Engineer: The target is a phosphoesterase from Eubacteriales: MKILIVSDTHKKHDNLVRILEQEENIDLMVHLGDSEGYEDYIAELAGCPLEIVSGNNDFFTDLDREKVLEVGKYQVLITHGHYYYVAMGVEDLKKEALGRGMDIVMFGHTHRPLLDYSKGIVTLNPGSVSFPRQEGRRPSYALMELDQEGEAHFKIKYL

The starting design is a 94-residue minibinder: SMASELVRLLRRLFPRLLREVKRFLARVAEKFNANDPELIKRFREIRKQLFEGARERGVSMKELAEVLKPFIEIAKRAAEGDTEEAREFVREVR

Co-folded model of the target and the binder:
């Protein structure tokens, strides 16, 4: 099972198209918010199931603010993260996710990739597909893959 | 202008949606509220109709994106109080 994790596409989708051309056999796409009204367009581009949450720049939206996904044996919390003040650090988000029994938490908002295995929870931000803020300014996304034993493997990829 | 471009694109690609888009943008310009449940529902319905219409009429994803861009931007600006483009659209669609 192969999951594509993207975030903060805003109004620019050419990098998303490049990712979808490069990555084969995507079973699920996760979008962590700030889609800015393009969620149906993104779903059509993906051509696979899409789980999407609202971000702080989403107007006219009835998207859920967060979701809990079951991915194999894992409980996954997905959120944009702005309610947890992730721009100031991930500690509140990690506490919330751990308190709810989550194995993995995925967030966006900061436009900076993060993959952290500490404190008993996998904490993942794919960065921004469109508007990266980290040094180097390369757009980024993440992959989550389940192996034949059902164990999850994560990576951050850059364009 | 974005309004004139949107009118032109809707007339060519989705002529049956002009009246619905006009009513929506007029309402957004009156209310200034992106969190209004009626406006959220209408925004979603118009987007659904654009995608359904595109499949039925053979409109490409590229052409659909060209319609979505000014539509979303005009609606968003109007909800924030910048109603110039929305009012221009309403005037241009009789």
């Amino acid at each position: 099972m192969k999951i594509l994790i993207v975030s903060d596409t805003h109004k620019k989708h050419d990098n998303l198209v490049r990712i979808l051309e490069q990555e084969e056999n995507i079973d699920l796409m996760v979008h962590l918010g700030d889609s800015e009204g393009y969620e149906d367009y993104i779903a059509e581009l993906a051509g696979c199931p899409l789980e999407i949450v609202s971000g702080n720049n989403d107007f006219f939206t009835d998207l859920d603010r967060e979701k809990v996904l079951e991915v194999g044996k894992y409980q996954v919390l997905i959120t944009h993260g702005h309610y947890y003040y992730v721009a100031m650090g991930v500690e509140d988000l990690k506490k919330e996710a751990l308190g709810r029994g989550m194995d993995i938490v995925m967030f966006g908002h900061t436009h900076r990739p993060l993959l952290d295995y500490s404190k008993g929870i996998v904490t993942l931000n794919p960065g921004s597909v469109s508007f990266p803020r980290q040094e180097g300014r390369r757009p980024s996304y993440a992959l989550m893959e389940l192996d034949q034993e059902g164990e999850a493997h994560f990576k951050i990829k850059y364009l | 202008s974005m309004a004139s471009e949107l009118v032109r694109l809707l007339r060519r690609l989705f002529p049956r949606l002009l009246r619905e888009v006009k009513r929506f943008l007029a309402r957004v310009a009156e209310k200034f509220n992106a969190n209004d449940p009626e406006l959220i529902k209408r925004f979603r319905e118009i987007r659904k109709q654009l995608f359904e219409g595109a499949r039925e009429r053979g409109v490409s994803m590229k052409e659909l994106a060209e319609v979505l861009k000014p539509f979303i931007e005009i609606a968003k600006r109007a909800a924030e109080g910048d109603t110039e483009e929305a009012r221009e659209f309403v005037r241009e669609v009789r």

Analyst: Every structure and change in binding here is predicted, not measured.

Engineer: The binder's A34 rests on target F59 and F60, with a backbone hydrogen bond to F60. Its I40 covers target F60, T61 and D62, and its K76 pairs with target E36 beside F59 and K11. Should A34P, I40R and K76R go into affinity maturation?

Analyst: No; together they seem to undermine predicted binding severely. No reliable bound arrangement emerges, so the contacts cannot say which substitution is responsible. The starting design remains the baseline.

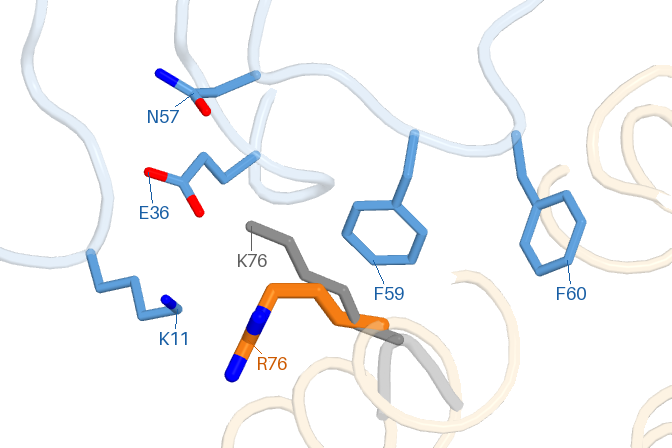
K76R, with the old side chain gray, the new one orange, and target K11, E36, N57, F59 and F60 blue. Here and below, any dashes link polar atoms that lie close in one sampled model; the discussion ignores those that don't recur across predictions.

Engineer: Binder F51 lies against target D40, Y41 and E44, M61 against target Y41, E44 and L45, and K69 grazes target Y38. Do F51V, M61L and K69S bring stronger binding than the baseline?

Analyst: No, predicted binding weakens, and they are dropped. S69 hydrogen-bonds to target K11, but V51 only brushes target D40. The binder shifts, and its V28, A34 and L39 stop nestling against target F60. Losing the large ring at 51 may contribute.

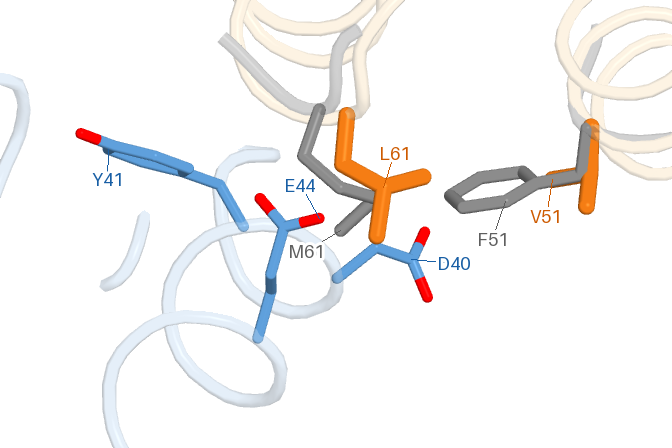
M61L and F51V near target D40, Y41 and E44, with the old binder laid onto the new pose.

Engineer: Binder F24 touches target F60, R55 forms a salt bridge with target E44, and M61 meets target Y41, E44 and L45. If the baseline acquires F24R, R55K and M61F, which way would binding move?

Analyst: Sharply downward, most likely, so the baseline stands. The complex has no dependable geometry. A charge beside target F60 or a rigid ring at binder 61 could each disturb the fit.

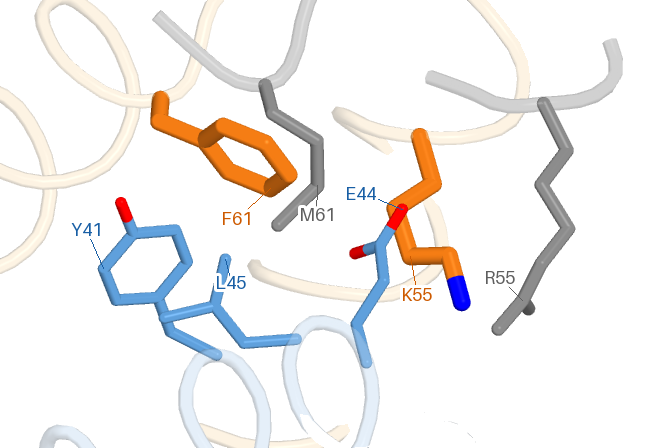
M61F and R55K beside target Y41, E44 and L45.

Engineer: R55Y alone replaces the binder arginine paired with target E44. Where does this variant land relative to the baseline?

Analyst: Below it in predicted binding, so R55 stays. Y55 makes no lasting contact with the target. A neutral tyrosine cannot form the salt bridge, which suggests that the charge pair is useful.

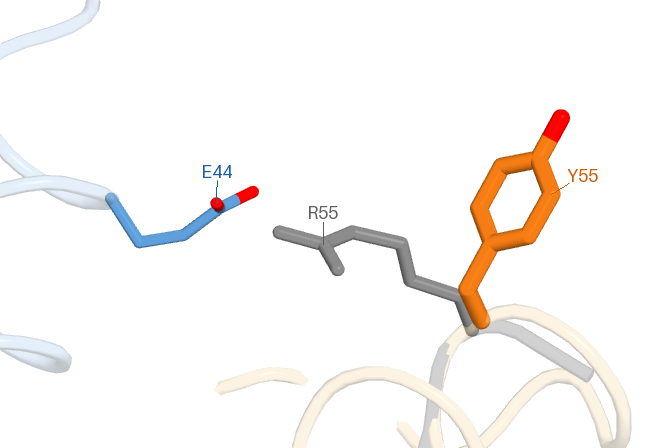
R55Y beside target E44.

Engineer: Binder V28 and F43 both press against target F60, while binder E80 has no consistent contact. How do you rate V28S, F43I and E80A?

Analyst: Very harmful, by the prediction, and they are discarded. The binder can no longer be placed with confidence. Shrinking V28 and F43 plausibly opens the hydrophobic pocket around target F60, though neither change is isolated.

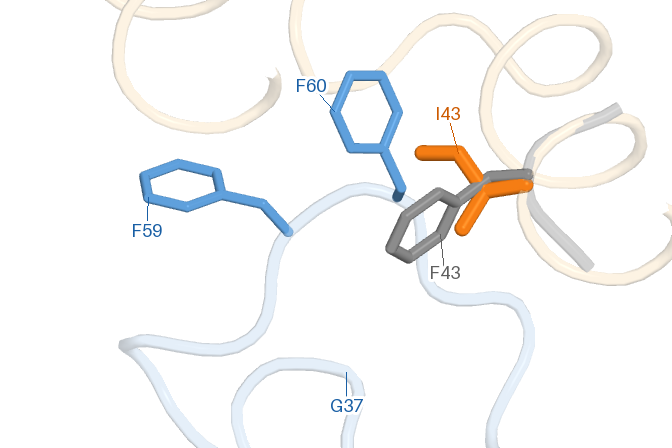
F43I near target G37, F59 and F60, with the variant laid onto the earlier design's pose.

Engineer: Binder R44 pairs with target D62, M61 sits against target Y41, E44 and L45, and I72 covers target G37 and Y38. Should R44P, M61R and I72K go forward?

Analyst: No; computed binding falls steeply, with no credible docked structure. Proline may distort the binder's third helix, and the other substitutions put charges where nonpolar side chains meet the target.

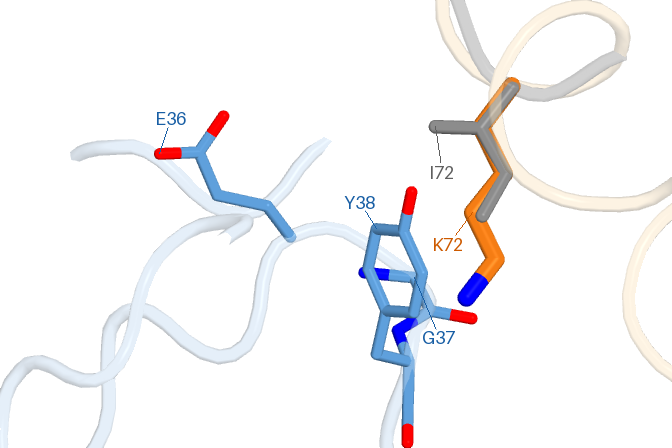
I72K near target E36, G37 and Y38, with the variant laid onto the earlier design's pose.

Engineer: Binder I40 lies across target F60, T61 and D62. Does I40R by itself strengthen binding?

Analyst: No, predicted binding weakens greatly, so I40 stays. The variant finds no convincing placement. Despite the nearby acidic D62 on the target, this position apparently needs a compact hydrophobic side chain. I40R alone could account for the first variant's result.

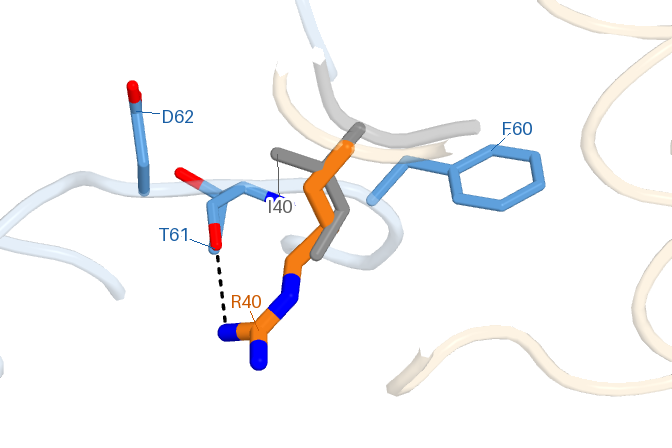
I40R beside target F60, T61 and D62.

Engineer: Binder R27 has no stable contact, loop residue A34 meets target F59 and F60, and M61 meets target Y41, E44 and L45. With R27S, A34S and M61L, which way would binding move?

Analyst: Upward, most likely, and this becomes the baseline. S34 keeps the same neighbours and the backbone hydrogen bond, L61 keeps methionine's partners, and S27 still has none. The contacts do not explain the gain, and no single substitution can take credit.

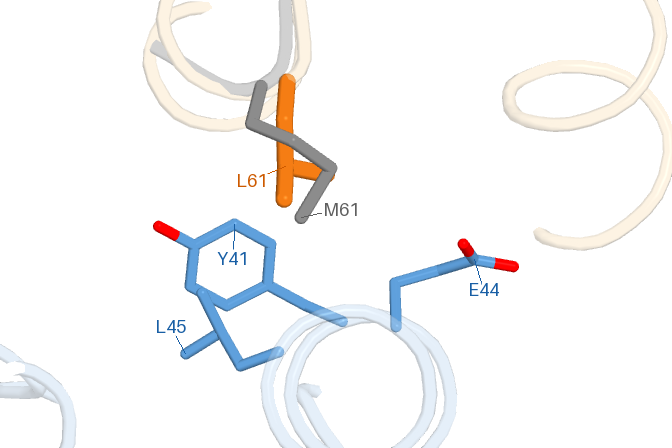
M61L against target Y41, E44 and L45.

Engineer: A65, in the binder's fourth helix, touches target Y41. Where does the A65K variant land?

Analyst: Above the baseline in predicted binding, and it is carried forward. K65 still lies against target Y41 and adds a hydrogen bond to target H13. The longer side chain probably helps by reaching a polar partner that alanine cannot.

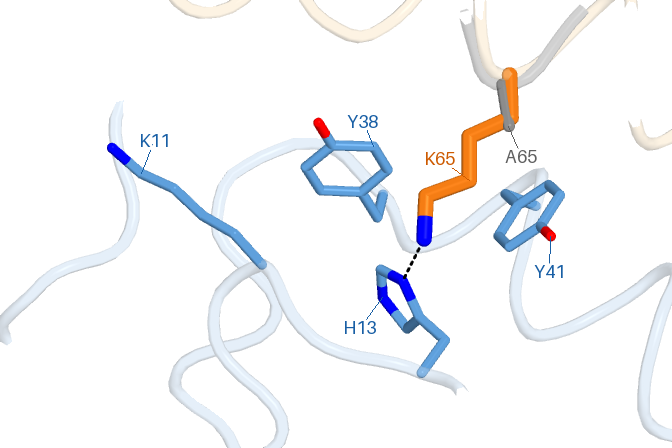
A65K among target K11, H13, Y38 and Y41.

Engineer: How do you rate K65H, which replaces that lysine touching target H13 and Y41?

Analyst: Neutral, most likely, so K65 stays. H65 loses the hydrogen bond but sits against both target Y38 and Y41. The added aromatic contact may offset the loss.

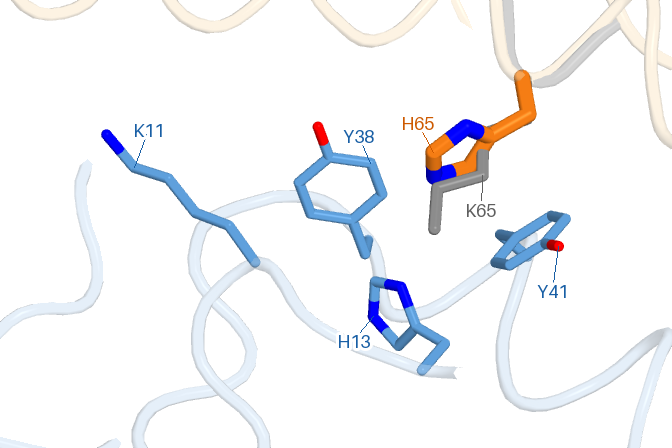
K65H among target K11, H13, Y38 and Y41.

Engineer: Binder F51 covers target D40, Y41 and E44, R55 pairs with that E44, and L68 leans on that Y41. Should F51P, R55E and L68V go into affinity maturation?

Analyst: No; they are expected to damage binding badly, and no trustworthy complex forms. Proline could disrupt the helix, glutamate could repel target E44, and valine may fall short of target Y41. Their effects cannot be separated.

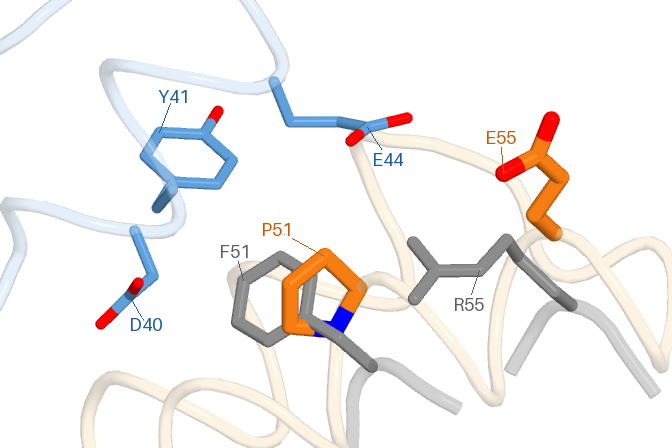
F51P and R55E near target D40, Y41 and E44.

Engineer: Binder R44 bridges to target D62, K65 meets target H13 and Y41, and K69 skims target Y38. Do R44K, K65R and K69A bring stronger binding?

Analyst: Yes, stronger binding is predicted, and all three join the baseline. R65 keeps lysine's partners, adds a hydrogen bond to the backbone of target K11, and lies against target Y38. K44 retains the salt bridge, A69 remains marginal, and binder A75 now meets target F60. Arginine's flat, hydrogen-bonding tip is a plausible contributor, though it is not isolated here.

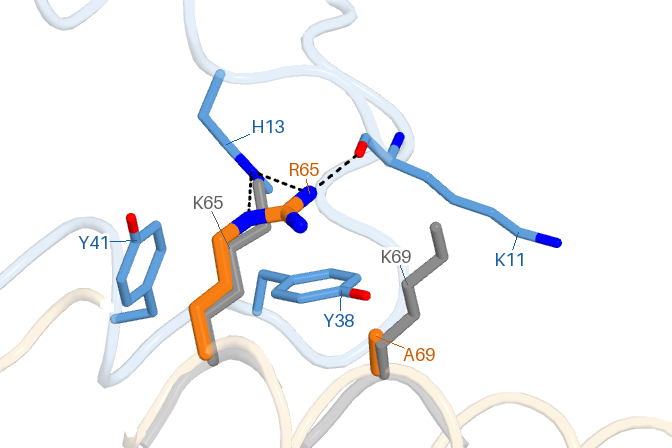
K65R and K69A near target K11, H13, Y38 and Y41.

Engineer: Binder K76 pairs with target E36 and touches target F59, close to the like charge of target K11. If the baseline acquires K76R, which way would binding move?

Analyst: Probably nowhere; the prediction stays flat, and K76 remains. R76 keeps its place by target F59 and K11 but loses the salt bridge, suggesting that this pairing is not decisive.

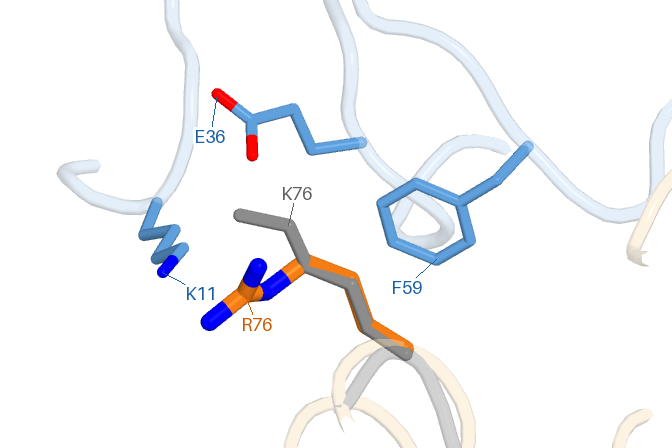
K76R beside target K11, E36 and F59.

Engineer: Binder S34 touches target F59 and F60 and hydrogen-bonds to the latter's backbone, while K44 and K76 pair with target D62 and E36, respectively. Where does a variant with S34P, K44R and K76R land?

Analyst: On par in computed binding, so the baseline holds. P34, lacking an amide hydrogen, loses the backbone bond and touches only target F60. R44 keeps its salt bridge, and R76 now pairs with target E36 and hydrogen-bonds to the backbones of target E36 and N57. Elsewhere, binder E80 gains contact with target F59, while binder R47, I72 and A75 give some up. Gains and losses may cancel.

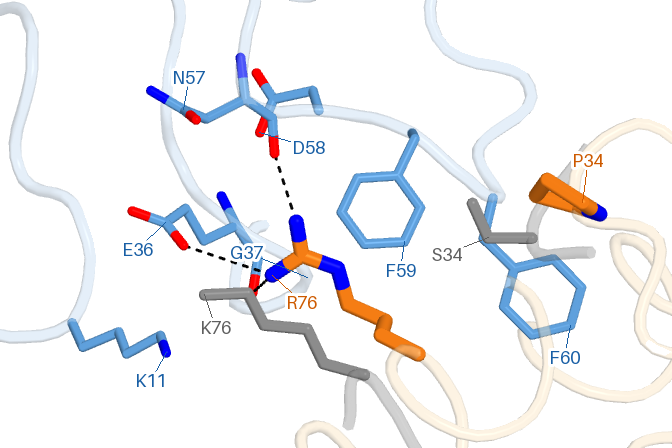
K76R and S34P near target E36, N57, F59 and F60.

Engineer: Binder F43 and A75 flank target F60, and R65 engages target K11, H13, Y38 and Y41. How do you rate F43I, R65M and A75I?

Analyst: Very harmful, most likely, and none is kept. M65 touches both tyrosines but loses the hydrogen bonds. I43 and I75 still reach target F60, yet binder F24 and V28 lose it, and S34 loses target F59. A distorted pocket may compound the missing polar contacts.

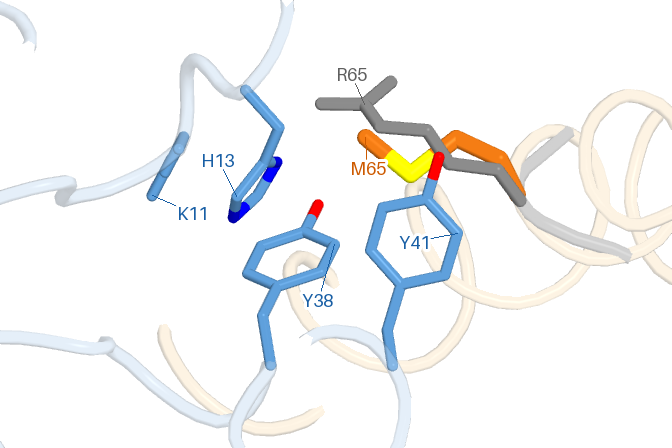
R65M among target K11, H13, Y38 and Y41.

Engineer: R65A alone removes the arginine that hydrogen-bonds to target K11 and H13 and lies along both tyrosines. Should it go forward?

Analyst: No; it seems to undermine predicted binding. A65 reaches only target Y41. This supports the inference that arginine's hydrogen bonds and contact with target Y38 together add to the interface.

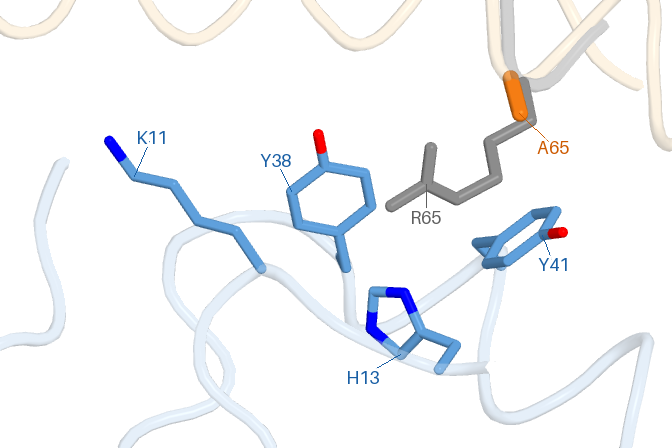
R65A among target K11, H13, Y38 and Y41.

Engineer: Binder I40 meets target F60, T61 and D62, L61 meets target Y41, E44 and L45, and A69 just brushes target Y38. Do I40V, L61M and A69E strengthen binding?

Analyst: No, modelled binding weakens, and the baseline is unchanged. All three keep the same partners, and binder F43 gains contact with target G37, so the contacts leave the decline unexplained.

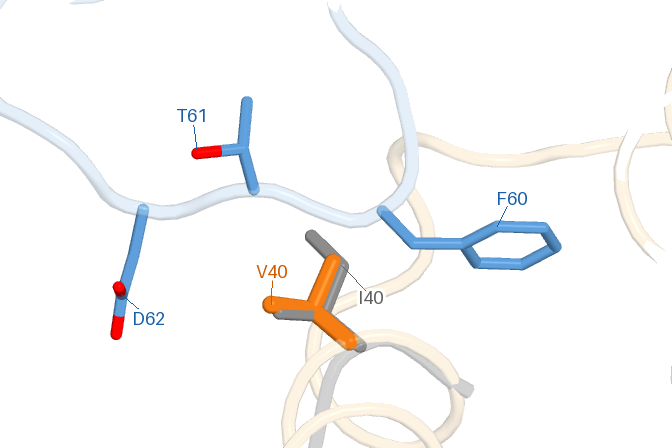
I40V beside target F60, T61 and D62.

Engineer: Which design is best overall?

Analyst: The one carrying R27S, A34S, R44K, M61L, A65R and K69A, which is predicted to bind far better than the start: SMASELVRLLRRLFPRLLREVKRFLASVAEKFNSNDPELIKRFKEIRKQLFEGARERGVSLKELREVLAPFIEIAKRAAEGDTEEAREFVREVR

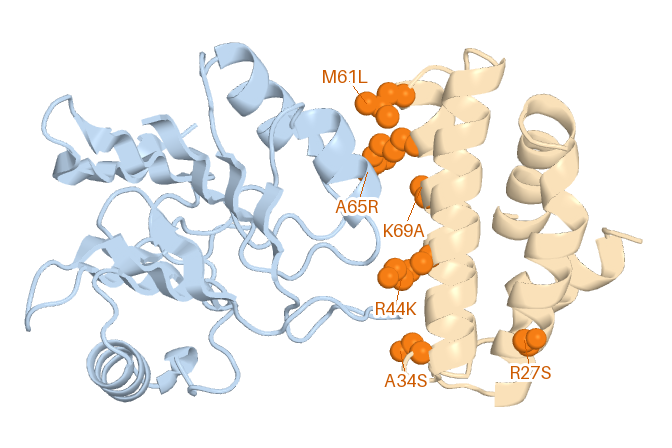
The final complex, with the target pale blue, the binder pale orange, and side chains that differ from the start as orange spheres.

Engineer: What does this target want from a binder?

Analyst: The predictions favor a hydrophobic pocket around target F60, built from binder F24, V28, L39, I40, F43, A75 and A79, with a backbone hydrogen bond from S34 at its edge. A second nonpolar patch, binder F51, L61, L68 and I72, covers the region around target Y38 and Y41.

Around these, they favor positive side chains facing the target's acids: binder K44 with D62, R47 with E39 and D40, and R55 with E44. Binder 65 does best with a long hydrogen-bond donor such as arginine, reaching target H13 and the K11 backbone. Binder 76 accepts lysine or arginine.

The clearest things to avoid are arginine at binder 40, losing the salt bridge at 55, and trimming 65 to alanine. Variants that replace binder F24, F43 or F51, or put proline in the third helix, also fare poorly in the predictions, though that evidence comes only from combined substitutions.